A tyrosine on a surface loop is the landmark of this site on CcmA, the ATP-binding protein of a bacterial heme exporter. Beside it lie a phenylalanine and two leucines, forming a hydrophobic patch bordered by charged side chains. The binder was a helical miniprotein of 73 residues. All structures and binding effects described here were predicted by computation, and none was measured in an experiment.

Target sequence: MHETAARDGLTNVALGVHGVSKTFVARPVLRGIDLAVPMGQAVCLCGINGAGKSTLLRIVAGLLRPDHGTVIVNGCDIRRHAEAAKRQLGMISHASMVYPELTVSENLTFAARLYGVADRAARIEELLAGTALSPFRHDRAGILSRGLLQRLAIARALLHKPVVLLADEPFTGLDADVSERLVAIFDQFVRGGGTILMTTHDTRMGLRCCHRVMILDKGILILDRMKEQIDSEQFAGDYLSYARSMS

Starting binder sequence: MSEEDEGYGYYVAEEVHKIAYEKAKEYKDVDDEEELEKALREAIEEFKEENKLNFAIPDSLIEDAIEMWKIFR

In silico complex, binder last:
């Protein structure tokens, strides 16, 4: 009998970023980023607007070319093995990723077709249940609340069973109750062995669903600490003071 | 050919699929499947030129656009 992953004692890297830099028209945005996220870990990337968070996330997603450096997703280079690496990524962004004139189930059906998902009907039912969208399956996405739309975006991002979920400001614009529901969905994904890299201005919500906190400042990672090394109330206050001093 | 200039990957596939959705919706009152396909191919070629991309348009994308178009009709 072979051992489970927990028995192996090894931490496999789900996401590696190696020496990544990016400059826009002589303005450096990322200045040699190195990070590694093991499988089954959720990471919160904090920083003020303009610190480079969205740029880093887009480079990791393969949406933006770095000037230098590499991105490895579950052993696959995002540039050299783009299709294989990107099939292991799911992405949630602030921009609408759903089709308002299609129903919830239609949105998921066409996304499942796009990604070549096997057993599409079964996978869609699983995700509708896991995001509590089953009652809304026949509603057009355009009539859903922002919280329901975010849950649909998450379900869509998970259809092809990615190893890594990239989430750009997933809590922005949501009230506390809706945010807690999203935390539960993220927790379920991570408990199932999934890996998350998220950006957020809401450090308290980030600390609730993440194991690790990073701060990006002026294109440099200036903090990288496990949650257990952080007093969450002190950190939120310190971060707010930091953000105000940079404005 | 540079890998940096090629690639029909996750982001490109999603953006191109969104173009298919928008065209299917735009053409809901046009009763000619071939006109939809032509307009879609033109829009995707424009997207490829604007983004310096070089990929073949998947047949499955055209199929999805036609199915969406039938839904909107």
């Amino acid at each position: 009998m072979h051992e489970t992953a927990a028995r192996d004692g090894l931490t496999n890297v789900a996401l590696g970023v190696h020496g990544v830099s990016k400059t826009f028209v002589a303005r450096p945005v990322l200045r040699g980023i190195d990070l590694a996220v093991p499988m089954g870990q959720a990471v919160c990337l904090c920083g003020i607007n303009g610190a480079g968070k969205s740029t880093l996330l887009r480079i990791v997603a393969g949406l933006l070319r770095p000037d230098h450096g590499t991105v490895i997703v579950n052993g696959c280079d995002i540039r050299r093995h783009a299709e294989a690496a990107k099939r292991q990524l799911g992405m949630i962004s602030h921009a609408s990723m759903v089709y308002p004139e299609l129903t919830v189930s239609e949105n998921l059906t066409f996304a499942a077709r796009l990604y070549g998902v096997a057993d599409r009907a079964a996978r869609i039912e699983e995700l509708l249940a896991g995001t509590a969208l089953s009652p809304f399956r026949h509603d057009r996405a355009g009539i859903l609340s922002r919280g329901l739309l975010q849950r649909l975006a998450i379900a869509r991002a998970l259809l092809h069973k990615p190893v890594v979920l990239l989430a750009d400001e997933p809590f922005t614009g949501l009230d506390a109750d809706v945010s807690e529901r999203l935390v539960a969905i993220f927790d379920q994904f991570v408990r199932g062995g999934g890996t998350i890299l998220m950006t957020t201005h809401d450090t308290r919500m980030g600390l609730r669903c993440c194991h690790r906190v990073m701060i990006l400042d002026k294109g440099i990672l200036i903090l990288d600490r496990m949650k257990e090394q952080i007093d969450s109330e002190q950190f939120a206050g310190d971060y707010l003071s930091y953000a105000r001093s940079m404005s | 050919m540079s890998e940096e200039d090629e690639g029909y990957g996750y982001y490109v596939a999603e953006e191109v699929h969104k173009i298919a959705y928008e065209k299917a919706k735009e053409y809901k009152d046009v009763d000619d499947e071939e006109e939809l396909e032509k307009a879609l191919r033109e829009a995707i070629e424009e997207f490829k030129e604007e983004n310096k991309l070089n990929f073949a348009i998947p047949d499955s994308l055209i199929e999805d656009a036609i199915e969406m178009w039938k839904i909107f009709r």

In the starting model, the binder's first and third helices met the target around that tyrosine, Tyr99, and the nearby Phe110. Each mutant carried substitutions in the binder and was compared with the baseline, the best design up to that point.

## Phe72Leu

Phe72, on the binder's third helix, rested against the target's Glu101 and Leu102. With Phe72Leu, the modelled interface improved, and this mutant became the baseline. Leucine kept both partners, while the binder's Ile71 lost touch with Leu102. A smaller hydrophobic side chain may have fitted this edge more comfortably, although no added contact explained the gain.

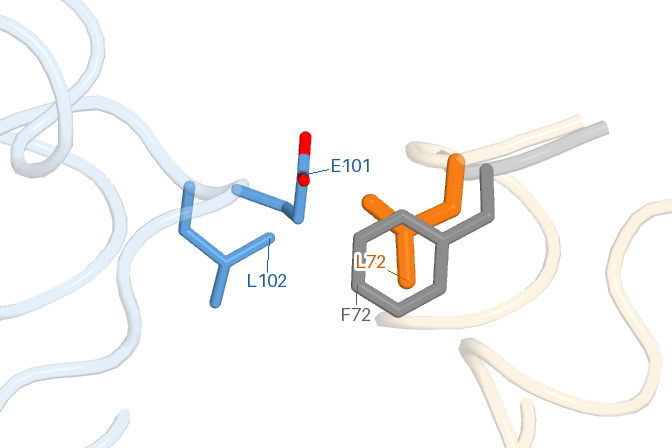
Phe72Leu beside Glu101 and Leu102, with the old side chain gray, the new one orange and target residues blue. Only one of the repeated predictions is pictured each time, with dashes for its possible hydrogen bonds; the text follows the consensus of the predictions, so the two can differ.

## Tyr11Arg and Glu67Tyr

Tyr11Arg replaced a first-helix ring lying on the target's Leu63. Glu67Tyr replaced a third-helix acid that touched the target's Phe110 and formed a salt bridge with Arg113. The pair was strongly disfavored by the calculation. Arg11 still reached Leu63, but Tyr67 found no lasting partner, and the binder's His17 lost a backbone hydrogen bond to Tyr99. Losing the salt bridge was a plausible cost, though the two substitutions could not be separated.

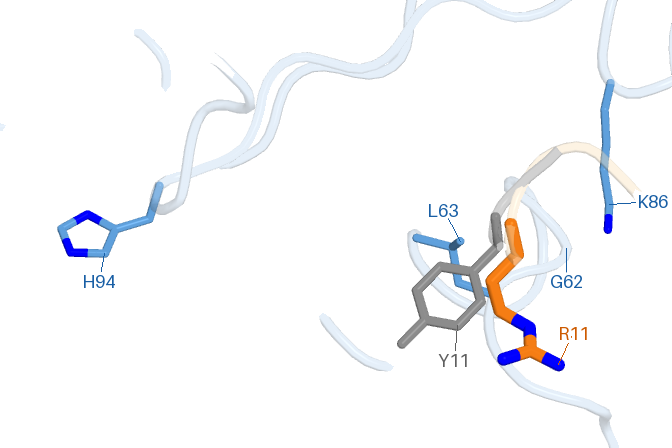
Tyr11Arg near the target's Gly62, Leu63, Lys86 and His94.

## Glu14Ala

Glu14, on the first helix, lay against the target's Met97 and Tyr115 and hydrogen-bonded to the latter. Trimming it with Glu14Ala made the modelled interaction weaker. Alanine only grazed the target's Leu114. A methyl group has little reach and cannot accept a hydrogen bond, which probably explained the loss.

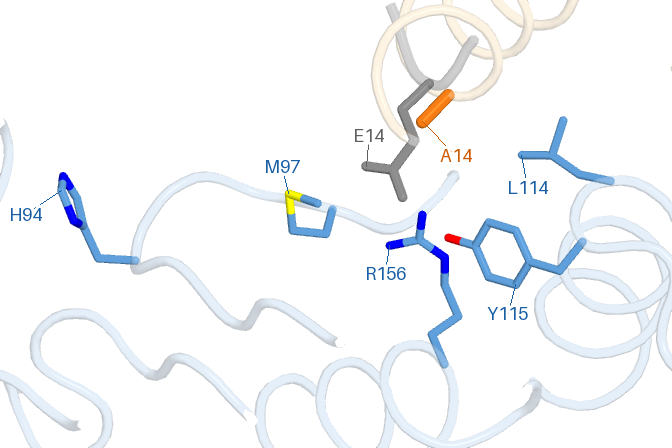
Glu14Ala with the target's Met97, Leu114, Tyr115 and Arg156.

## Glu14Asp

Glu14Asp shortened the same side chain, which faced the target's Met97 and Tyr115, while preserving its charge. The score was essentially unchanged. The binder shifted its pose, and aspartate retained both contacts and the hydrogen bond while forming a salt bridge with the target's Arg156. The carboxylate apparently mattered more than its exact reach. Glu14 stayed in the baseline.

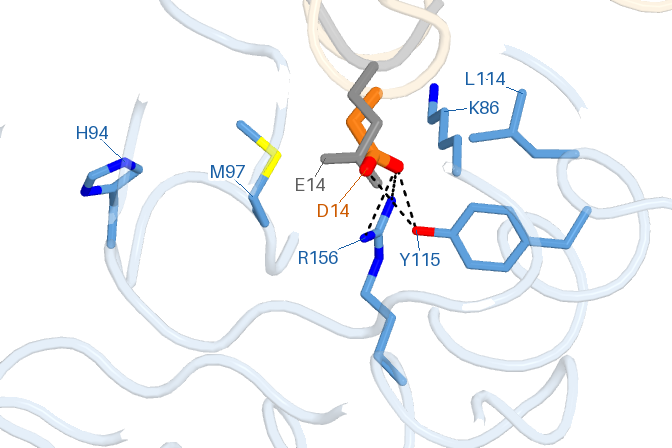
Glu14Asp among the target's Met97, Tyr115 and Arg156.

## Tyr10Ala

Tyr10Ala removed a first-helix ring that touched the target's Lys86 and Tyr115. The calculation had no clear preference, so tyrosine was retained. Alanine still met Lys86 but no longer reached Tyr115, suggesting that the ring contributed little in this baseline.

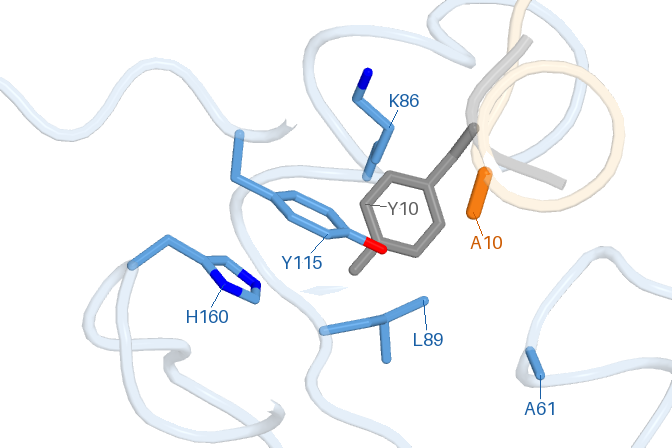
Tyr10Ala near the target's Ala61, Lys86, Leu89 and Tyr115.

## Lys18Arg

Lys18, on the first helix, only brushed the target's Tyr99 in this baseline. After Lys18Arg, the modelled interaction was about as strong as before, and the baseline stood. Arginine leaned against the target's Met97 instead. Exchanging one long, positive side chain for another seemed to matter little here.

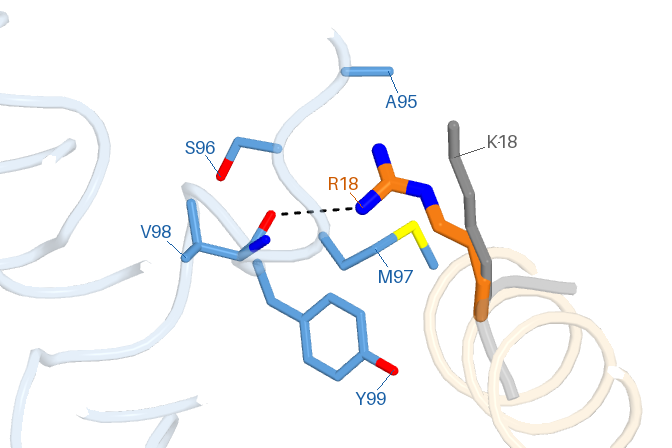
Lys18Arg alongside target residues Ala95 to Tyr99.

## Asp64Leu and Met68Phe

Asp64Leu removed a third-helix acid that touched the target's Phe110 and paired with Arg113. Met68Phe changed its neighbor one turn along, which lay across Tyr99 and Phe110. The modelled interface deteriorated sharply. The binder could no longer be placed with confidence, so no new contacts could be read. A lost salt bridge, a rigid ring crowding the target's aromatics, or both may have been responsible.

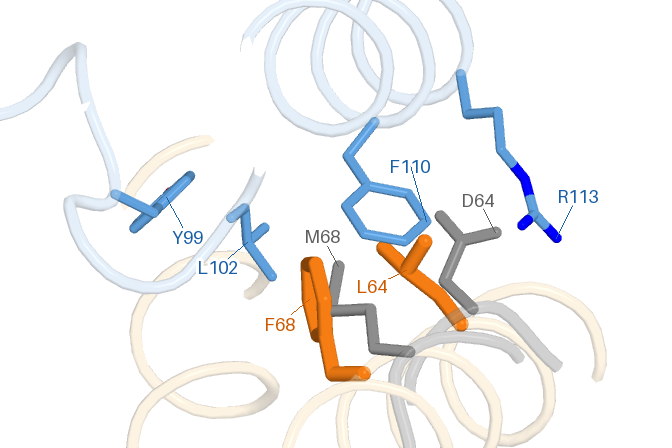
Asp64Leu and Met68Phe with the target's Tyr99, Leu102, Phe110 and Arg113.

## Lys18Met and Tyr21Phe

Lys18Met altered the lysine at the fringe of the target's Tyr99. Tyr21Phe removed the hydroxyl from a first-helix ring that covered the target's Tyr99 through Leu102 and hydrogen-bonded to the backbone of Glu101. This mutant was far inferior by the score.

Phe21 kept the packing but not the hydrogen bond, and Met18 touched Met97 and Tyr99. The binder's Lys25 gained a salt bridge to Glu101, while its His17 lost the backbone bond to Tyr99. The missing hydroxyl was a reasonable suspect, since a covered backbone group needs a polar partner, but Met18 may have shared the blame.

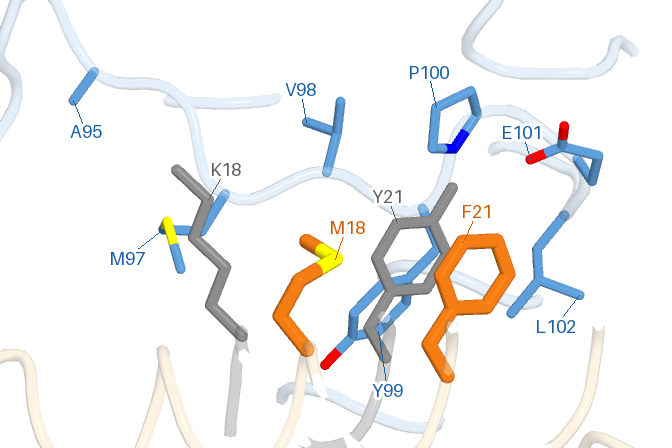
Lys18Met and Tyr21Phe against the target's Met97 and Tyr99 to Leu102.

## Glu3Arg and Glu67Pro

Glu3Arg reversed a charge in the binder's N-terminal loop, where glutamate skimmed the target's Arg79. Glu67Pro replaced the acid that contacted Phe110 and Arg113. The modelled interaction became much weaker.

Arg3 sat close to the like-charged Arg65 of the target, and Pro67 kept Phe110 but lost the salt bridge. The binder's His17 again lost its backbone bond to Tyr99. New salt bridges from the binder's Glu6 to Arg65 and Arg79 did not compensate. Repulsion, the missing acid and proline's tendency to disrupt helices could each have contributed.

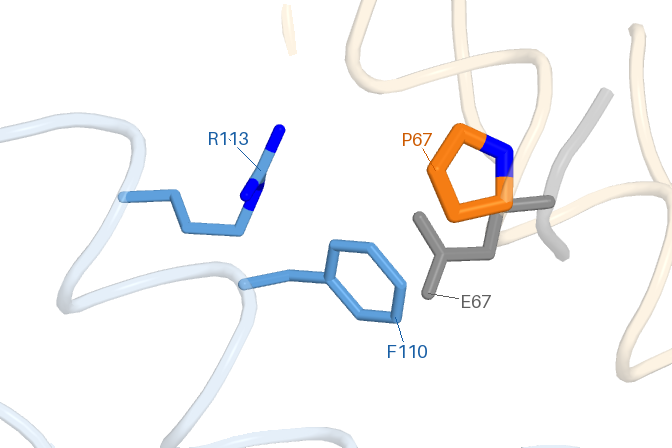
Glu67Pro facing the target's Phe110 and Arg113.

## Tyr8Trp and Tyr11Gly

Tyr8Trp enlarged a loop residue that had no consistent contact with the target. Tyr11Gly removed the side chain resting on the target's Leu63. The calculation favored this mutant, and both substitutions joined Leu72 in the baseline.

Trp8 settled against the target's Glu83 and Lys86, and Gly11 formed a backbone-to-backbone hydrogen bond with Ala61. The binder's Tyr10 gained contacts with Ala61 and Gly90, plus a hydrogen bond to the backbone of Met91. Glycine may have let the helix approach more closely while tryptophan supplied a broad packing surface, but neither was tested alone.

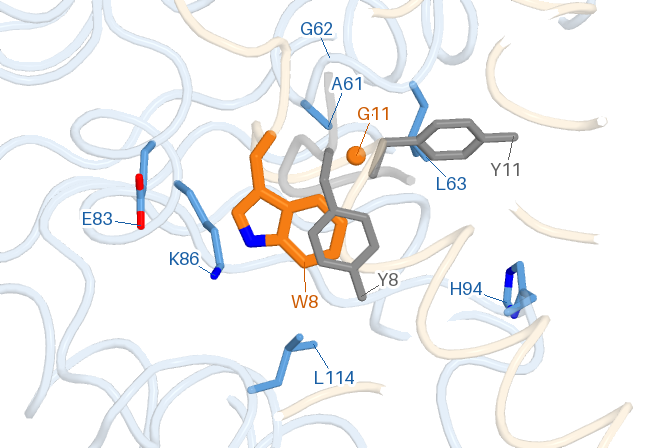
Tyr8Trp and Tyr11Gly near the target's Ala61, Leu63, Glu83 and Lys86.

## Gly9Tyr

Gly9, in the loop just before the first helix, made only glancing contact with the target's Ala82 and Lys86. With Gly9Tyr, the modelled interface deteriorated. The new ring reached the target's Glu83, but the binder's Trp8 lost that partner, and its Tyr10 lost Ala61 and Leu89. Added bulk or reduced backbone freedom probably unsettled both neighbors.

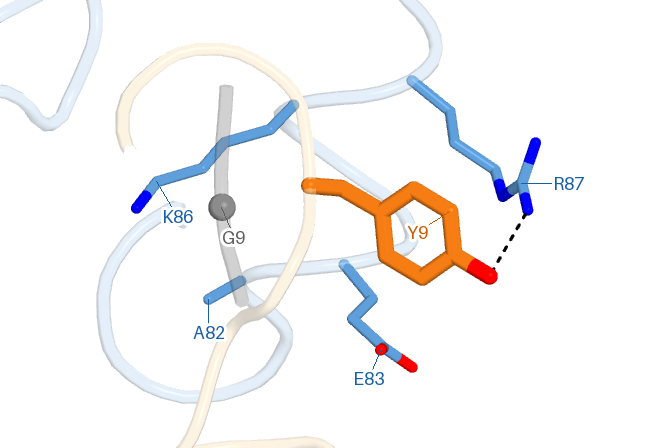
Gly9Tyr beside the target's Ala82, Glu83, Lys86 and Arg87.

## Glu15Ser

Glu15Ser shortened a first-helix residue lying against the target's Leu63. The mutant was level with the baseline by the score and was not carried forward. Serine hardly reached Leu63, and the binder's Met68 lost contact with Tyr99. The Leu63 contact therefore appeared to be peripheral.

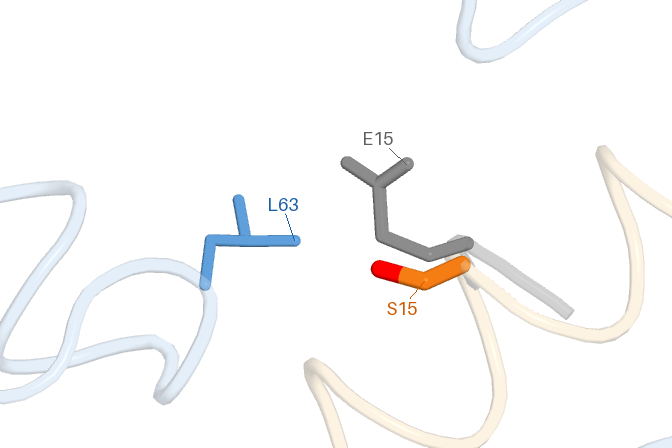
Glu15Ser next to the target's Leu63.

## His17Tyr and Ile71Lys

His17Tyr enlarged a first-helix residue that hydrogen-bonded to the target's Tyr99 and nestled against Tyr99, Phe110 and Leu114. Ile71Lys put a charge on the third helix where isoleucine touched Glu106 and Phe110. The calculation disfavored the combination by a wide margin.

Tyr17 touched more target residues, including Leu102, Ala111 and Arg156, and bonded to the backbone of Asn107 instead of to Tyr99. Lys71 formed a salt bridge with Glu106 but left Phe110. The pose shifted: the binder's Trp8 moved from Glu83 to Leu114, and its Tyr10 lost Ala61 and Gly90. Either substitution might have driven this rearrangement, in which new contacts apparently failed to repay those lost.

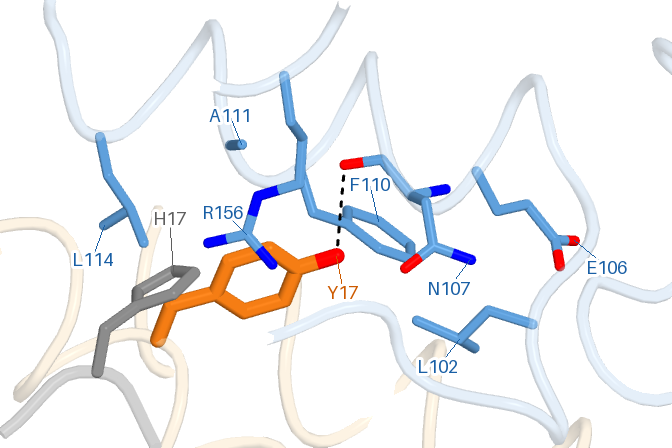
His17Tyr among the target's Leu102, Asn107, Phe110, Ala111, Leu114 and Arg156.

## Asp5Tyr and Met68Gln

Asp5Tyr changed a loop residue touching the target's Arg80, and Met68Gln made the side chain over Tyr99 and Phe110 polar. The predicted interaction was far weaker, and the model offered no reliable placement of the binder. An amide would plausibly suit those aromatic rings less well than methionine, but removing an acid beside Arg80 could also have hurt.

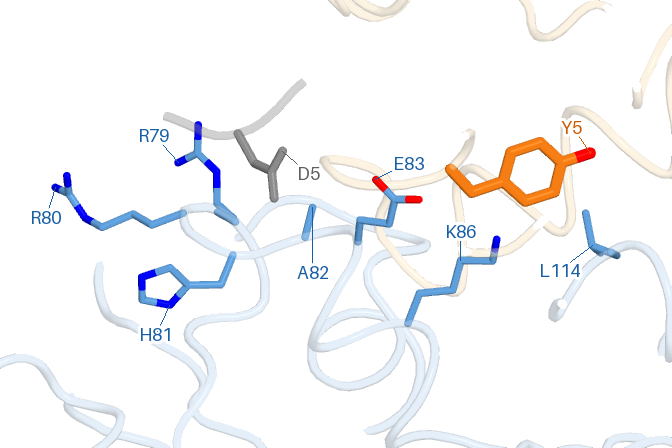
Asp5Tyr, overlaid on the baseline's pose, near the target's Arg79, Arg80 and His81.

## Glu14Arg

In this baseline, Glu14 touched the target's Met97, hydrogen-bonded to Tyr115 and formed a salt bridge with Arg156. Reversing its charge with Glu14Arg proved greatly inferior by the score. Arginine kept only Met97, the pose moved, and the binder's Trp8 and Tyr10 shed contacts. Together with the alanine and aspartate results, this suggested that the surroundings of Tyr115 and Arg156 called for an acid.

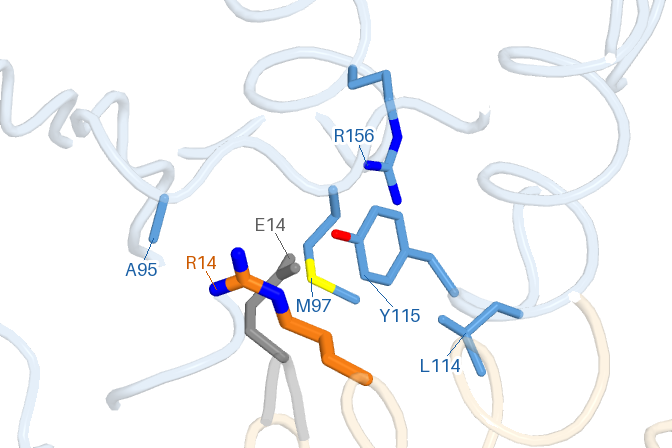
Glu14Arg with the target's Met97, Leu114, Tyr115 and Arg156.

## Lys28Leu and Lys52Arg

Lys28Leu and Lys52Arg both fell in binder loops. Lys28 had no persistent target partner, and Lys52 just grazed the target's Arg65. The modelled interface neither improved nor deteriorated appreciably, and both lysines were kept. Leu28 stayed clear of the target and Arg52 remained marginal, as might be expected so far from the center of the site.

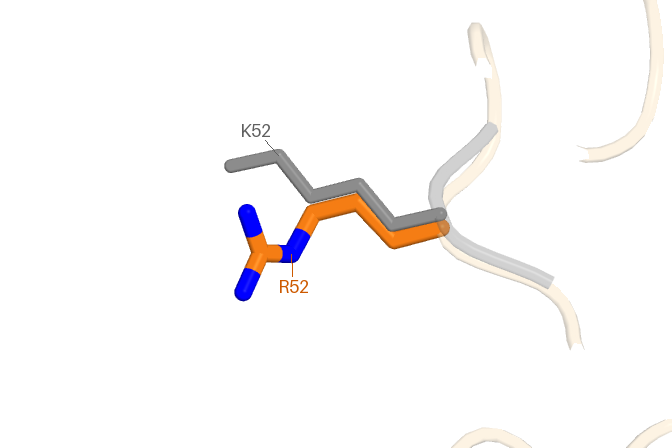
Lys52Arg, with no target residue near enough to be drawn.

## Glu67Asp

Glu67Asp shortened the third-helix acid that touched the target's Phe110 and paired with Arg113. The calculation treated the two designs as roughly equal, leaving the baseline in place. Aspartate preserved both interactions, which suggested that either acid could serve here.

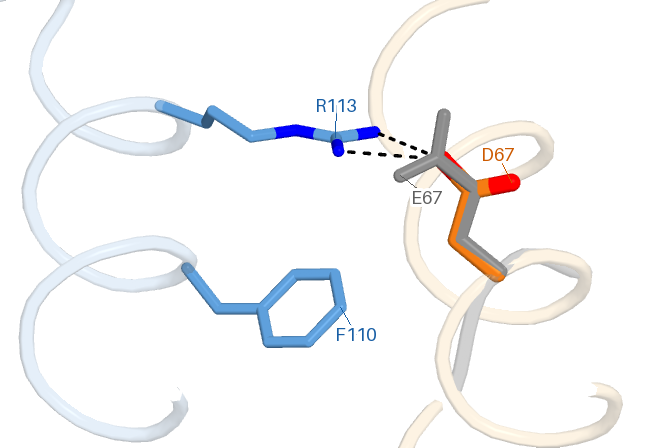
Glu67Asp facing the target's Phe110 and Arg113.

## What the predictions favored

The best design carried Tyr8Trp, Tyr11Gly and Phe72Leu. It was far superior to the starting binder by the score, and its interface was predicted with confidence.

Final binder sequence: MSEEDEGWGYGVAEEVHKIAYEKAKEYKDVDDEEELEKALREAIEEFKEENKLNFAIPDSLIEDAIEMWKILR

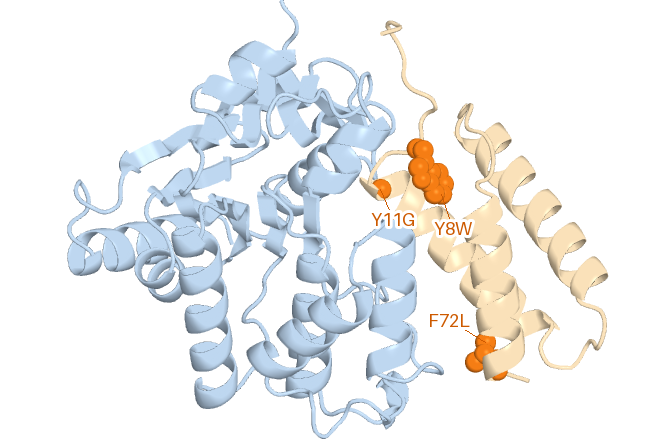
The final complex, with the target pale blue, the binder pale orange and the side chains that differed from the start shown as orange spheres.

The predictions favored covering the target's Tyr99, Leu102 and Phe110 with the binder's His17, Tyr21, Met68, Ile71 and Leu72. Histidine and tyrosine combined packing with hydrogen bonds, while the other three supplied nonaromatic, hydrophobic surface. Of these positions, only 72 was varied alone, and there leucine was preferred to phenylalanine.

Around that patch, the calculation favored acids facing the target's arginines. The clearest case was binder position 14, near Tyr115 and Arg156, where glutamate or aspartate served. Position 67 also accepted either acid, sharing Arg113 with the binder's Asp64. At the start of the first helix, the preferred arrangement was Trp8 against the target's Glu83 and Lys86, with Gly9 and Gly11 flanking Tyr10.

The predictions argued against alanine and especially arginine at position 14, and against a bulky ring at position 9. With less certainty, because the substitutions came in pairs, they also discouraged removing the acids opposite Arg113, dropping the hydroxyl of Tyr21, enlarging His17, or replacing Met68 or Ile71 with the bulkier or more polar residues tried.